# Shaping a nanobody against a PadR family regulator

The nanobody covers a patch of helices and strands on a bacterial PadR family transcriptional regulator, where aromatic side chains lie among charged ones. Nothing here was tested in the laboratory: all structures and effects on binding are computed.

Target sequence: MDKPQAIPSDELGKWEIQVRKGGLGLAVLAILWPHRLYGLEILRRLESDAGLSIPEGTIYPLLSRMKAEGLVDSEWVEADAGHPRKYYRLTDPGRAQVRQMAKSWRAFAQGLERLLAPIDSIGDKT

Starting nanobody: EVQLVESGGGLVQAGGSLRLFCAASGFISSRDVFAWLRQAPGKRREWVALIFGDGSIFYAKSVKDRFTISRDNAKNTVSLQMNSLKPEDTAIYFCAKSPHGFDADFDSWGQGTQVTVSS

Numbering is sequential along each chain, with no antibody scheme applied. All mutations lie in the binder's CDR2 and CDR3 loops. Each mutant is built on, and compared with, the best design so far, called the reference.

## D103E and D105R

In CDR3, D103 and D105 both touch target L40 and form salt bridges with R85, while D103 also hydrogen-bonds to Y60 and the L40 backbone. What if one lengthens and the other turns positive?

Prediction: The mutant is expected to be a stronger binder and becomes the reference. E103 keeps its links to target Y60 and R85, while R105 pairs with target E56. Giving each charge its own partner may help, though neither mutation is tested alone.

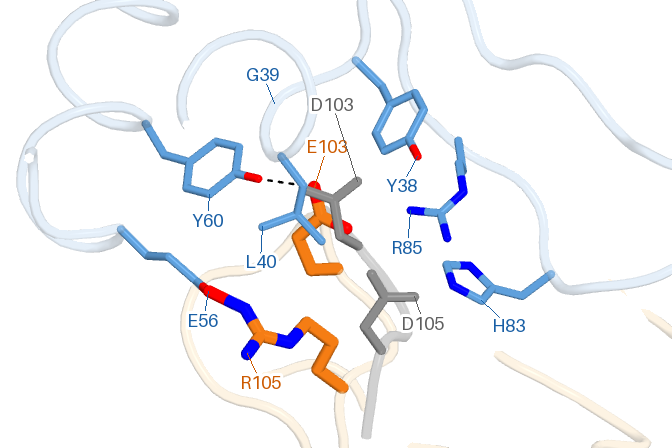
D103E and D105R near target L40, E56, Y60 and R85, with old side chains gray, new ones orange and target residues blue. In every panel, a dashed line is a polar contact in that particular model; the description keeps to bonds found in a majority of the models.

## H100L and A104Y

Binder H100 grazes target E56, and A104 rests on target H83. How do leucine and tyrosine fare in these CDR3 positions?

Prediction: A much weaker binder is expected, with no reliable placement on the target. Tyrosine may be too bulky, but no contacts confirm this.

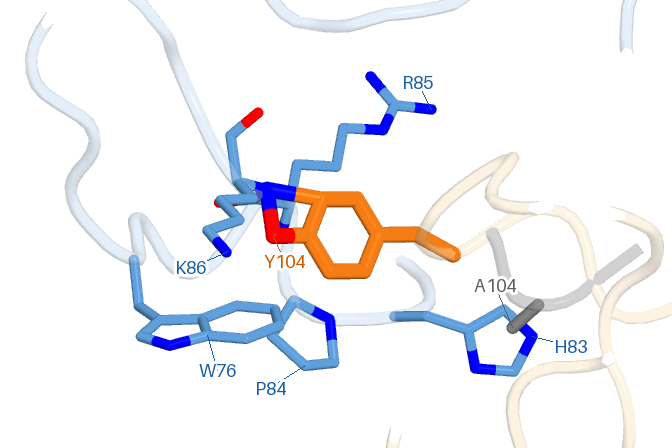
A104Y beside target W76, H83 and P84.

## D54E and F58K

In CDR2, D54 bonds with target W76 and K86, while F58 lies against target W76, E78 and P84. What do a longer acid and a lysine bring?

Prediction: They are expected to make a far weaker binder. No dependable pose emerges, leaving the cause open.

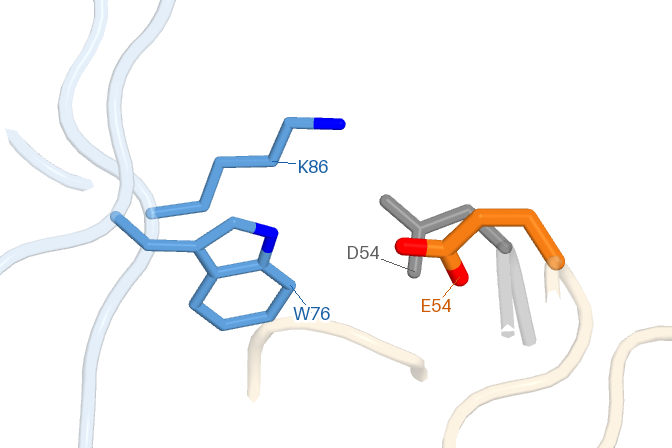
D54E overlaid on the reference pose, near target W76 and K86.

## F58N and H100A

What happens when small side chains replace binder F58, on target W76, E78 and P84, and binder H100, at the edge of target E56?

Prediction: This mutant cannot be placed with confidence and is expected to bind much more weakly. F58 has more packing to lose, although either mutation could be responsible.

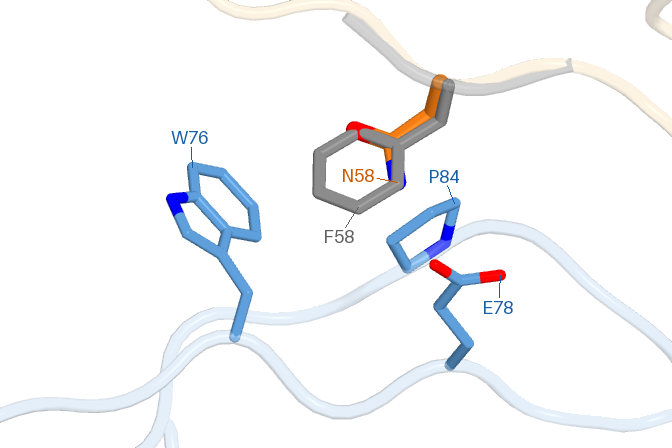
F58N overlaid on the reference pose, near target W76, E78 and P84.

## F58V and R105K

Valine keeps binder position 58 hydrophobic beside target W76, E78 and P84. Lysine keeps the charge of R105, which contacts target L40 and E56. How does the pair do?

Prediction: Expect a far weaker binder, with an uncertain pose. Preserving general chemical character is apparently insufficient here.

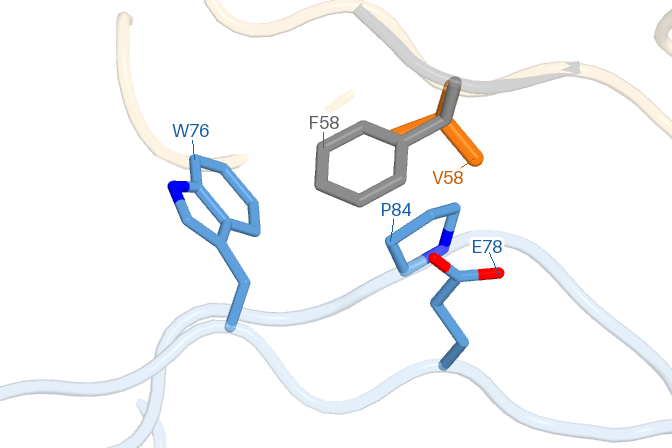
F58V overlaid on the reference pose, near target W76, E78 and P84.

## S56D and F102L

Binder S56 hydrogen-bonds to target W76, and F102 in CDR3 leans on target Y60, W76 and K86. What follows from aspartate and leucine?

Prediction: Binding is expected to be much weaker. With no trustworthy structure, the two mutations' effects cannot be separated.

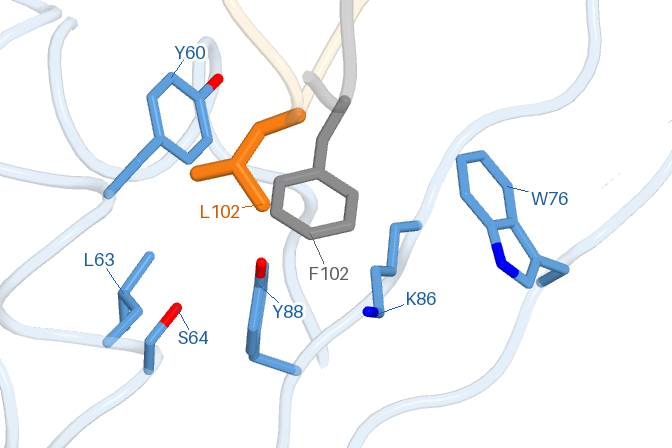
F102L overlaid on the reference pose, near target Y60, W76 and K86.

## F58K and H100R

Suppose binder F58, against target W76, E78 and P84, and H100, just reaching target E56, both become positive. What then?

Prediction: A far weaker binder is the expected result, and its position is unresolved. Added positive charge may sit poorly near target R85 and K86.

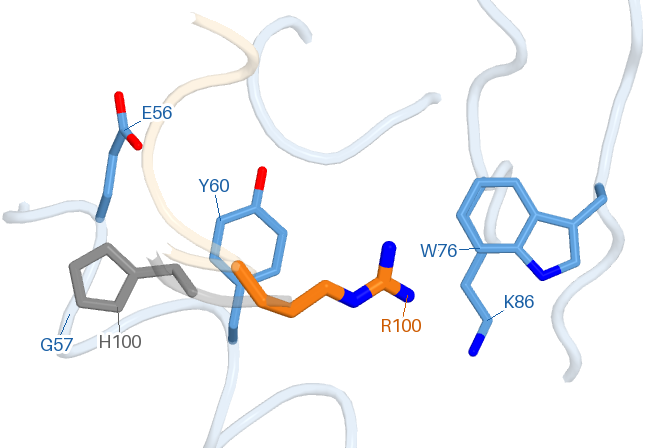
H100R overlaid on the reference pose, near target E56, Y60 and K86.

## F58Y and F102G

Binder F58 gains a hydroxyl by target W76, E78 and P84, while F102 gives up the ring touching target Y60, W76 and K86. What is the effect?

Prediction: The mutant is expected to be a much weaker binder and finds no convincing pose. Glycine may loosen CDR3, though the tyrosine could also contribute.

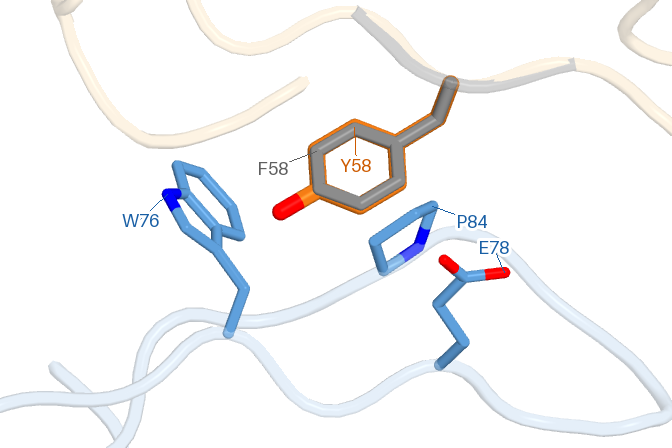
F58Y overlaid on the reference pose, near target W76, E78 and P84.

## F58K and R105E

Binder F58 covers target W76, E78 and P84, and R105 meets target L40 and E56. What if the first turns positive and the second negative?

Prediction: Expected binding is about unchanged, and the reference stays. In a shifted pose, K58 still touches target W76, and E105 forms salt bridges with target R44 and R85. These may offset lost bonds from binder D54 and S56. Position 58 can evidently do without a ring in some settings.

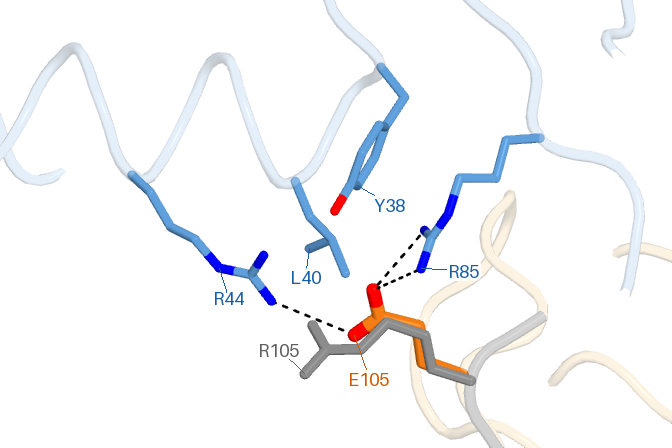
R105E near target L40, R44 and R85, with the old binder overlaid on the new pose.

## F52D and S56D

In CDR2, F52 and S56 both lie against target W76. How does the target receive two aspartates there?

Prediction: This is expected to be a far stronger binder, and it becomes the reference. The pose shifts. D52 hydrogen-bonds to target W76 and pairs with K86, while D56 forms salt bridges with target K67 and K86 and a hydrogen bond to S74. Matching acids to these lysines probably drives the gain.

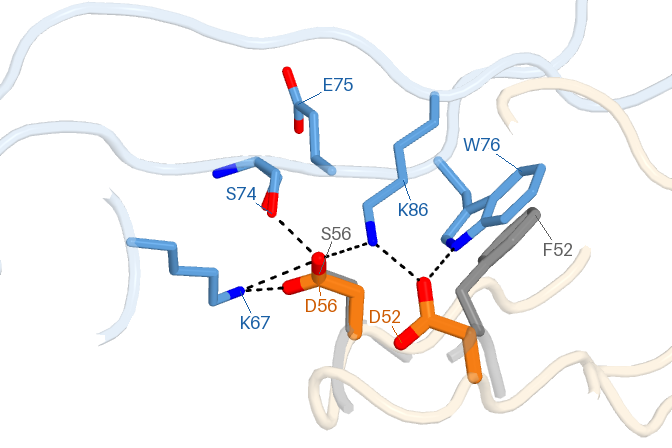
F52D and S56D near target K67, S74, W76 and K86, with the old binder overlaid on the new pose.

## D52L and G101L

Binder D52 now bonds with target W76 and K86, while G101 skims target E56, Y60, W76 and K86. What do two leucines do?

Prediction: Much weaker binding is expected. L52 touches target W76 and L101 touches Y60, but binder positions 52 and 54 both lose their salt bridges to K86. Hydrophobic contact seems a poor substitute for that network.

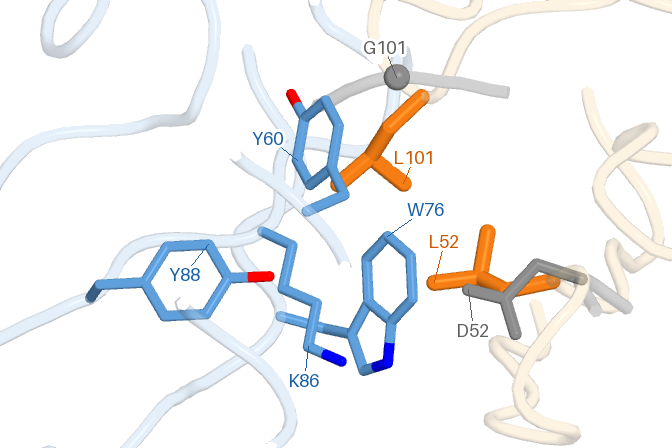
D52L and G101L near target Y60, W76 and K86, with the old binder overlaid on the new pose.

## L50I and F102Q

Binder L50, in CDR2, touches target W76. F102 now occupies a pocket that includes target L40, I59, Y60, L63 and Y88. How do isoleucine and glutamine compare?

Prediction: The mutant is expected to bind about equally well and is not kept. Q102 makes almost no contact, while I50 adds target P84 and framework W47 reaches target H83. These gains may compensate, but the contacts do not fully explain why vacating the pocket costs so little.

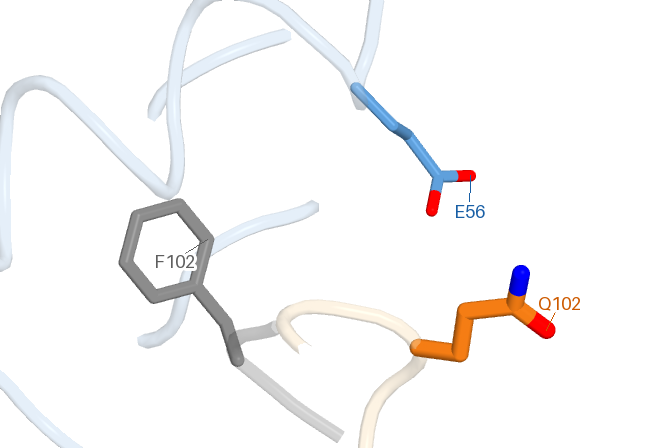
F102Q near target E56, with the old binder overlaid on the new pose.

## D56T and F102V

What if threonine replaces binder D56, the partner of target K67, S74 and K86, and valine replaces F102 in the pocket?

Prediction: A weaker binder is expected. T56 merely rests on target W76, and V102 keeps a backbone hydrogen bond to K86 but reaches less of the pocket. The lost salt bridges at position 56 plausibly contribute.

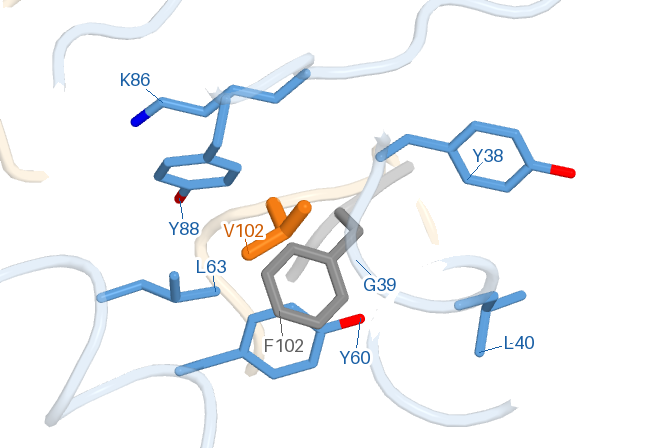
F102V among target L40, Y60, K86 and Y88.

## D54E and A104P

Binder D54 bonds with target Y60, S64 and K86, while A104 only brushes target W76, H83 and P84. What comes of glutamate and proline?

Prediction: The mutant is expected to be a stronger binder and takes over as the reference. E54 keeps target S64 and K86 and adds a salt bridge to K67, while P104 settles against target W76. Longer reach and a stiffer CDR3 may both help.

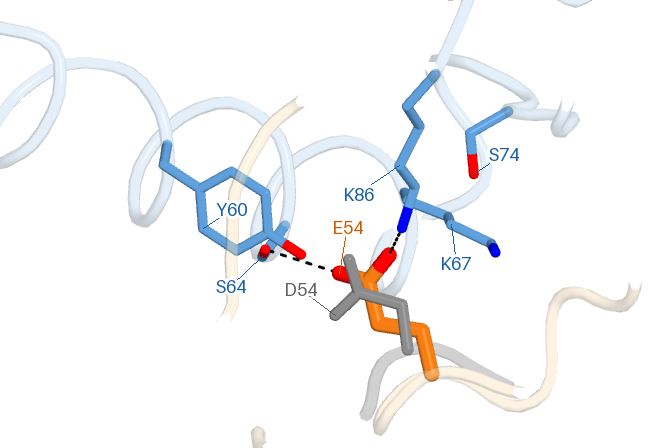
D54E among target S64, K67 and K86.

## L50K and F102Y

Binder L50 sits on target W76, and F102 nestles among target I59, Y60, L63 and Y88. What results from adding a charge and a hydroxyl?

Prediction: Expect a much weaker binder, with no credible pose. Burying either polar group could be costly.

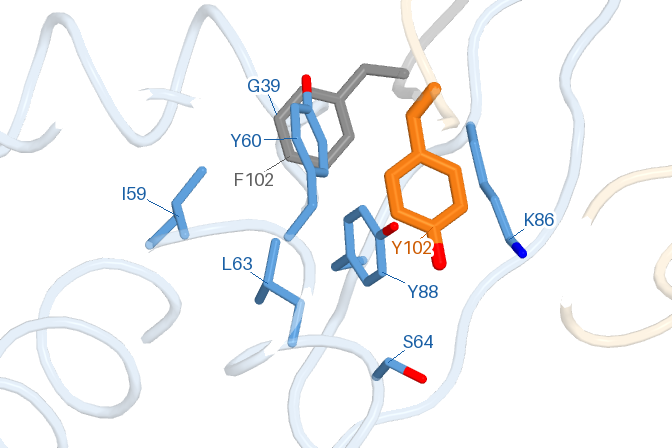
F102Y among target I59, Y60, L63 and Y88.

## E54N and F102T

Binder E54 links target S64, K67 and K86, and F102 fills the pocket. How do a neutral amide and a threonine fare?

Prediction: The expected outcome is a far weaker binder. N54 keeps the bond to target S64 but loses both salt bridges, while T102 hydrogen-bonds to target Y60 and covers less of the pocket. Losing the charge is a likely contributor.

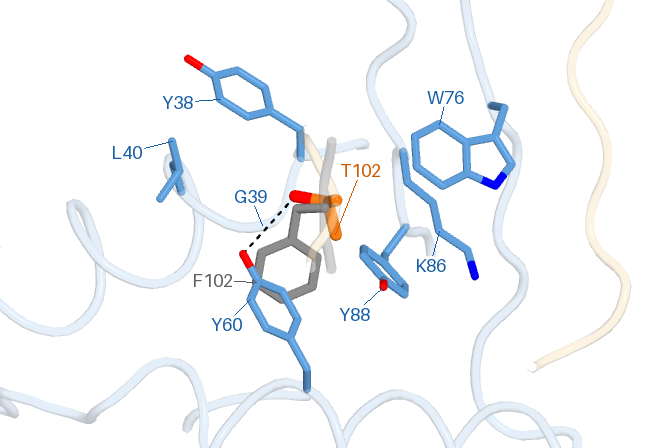
F102T among target Y60, K86 and Y88.

## What does this target want from a binder?

The best design carries F52D, D54E, S56D, D103E, A104P and D105R. It is expected to be a far stronger binder than the starting nanobody, and its interface is modelled with moderate confidence.

Final sequence: EVQLVESGGGLVQAGGSLRLFCAASGFISSRDVFAWLRQAPGKRREWVALIDGEGDIFYAKSVKDRFTISRDNAKNTVSLQMNSLKPEDTAIYFCAKSPHGFEPRFDSWGQGTQVTVSS

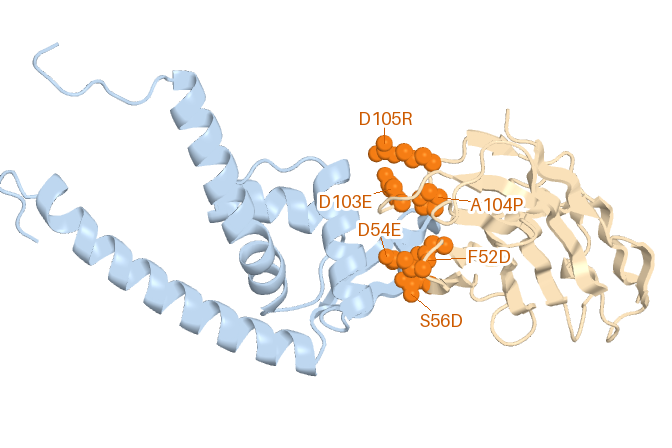
The final complex, with the target pale blue, the binder pale orange and mutated side chains as orange spheres.

The predictions chiefly favor acids at binder positions 52, 54 and 56, facing target K67 and K86, plus another at 103 for target R85. They also favor nonpolar packing around target W76 and P84, supplied by binder W47, L50, F58 and P104. Phenylalanine at 102 fills the pocket by target Y60 most completely, although glutamine is tolerated alongside L50I. Position 105 can find a partner with either charge.

The predictions argue against neutralizing the CDR2 acids, and most mutants that replace binder F58 or F102 fare poorly, as do all that replace H100. Because the mutations come in pairs, these preferences for single positions remain inferences.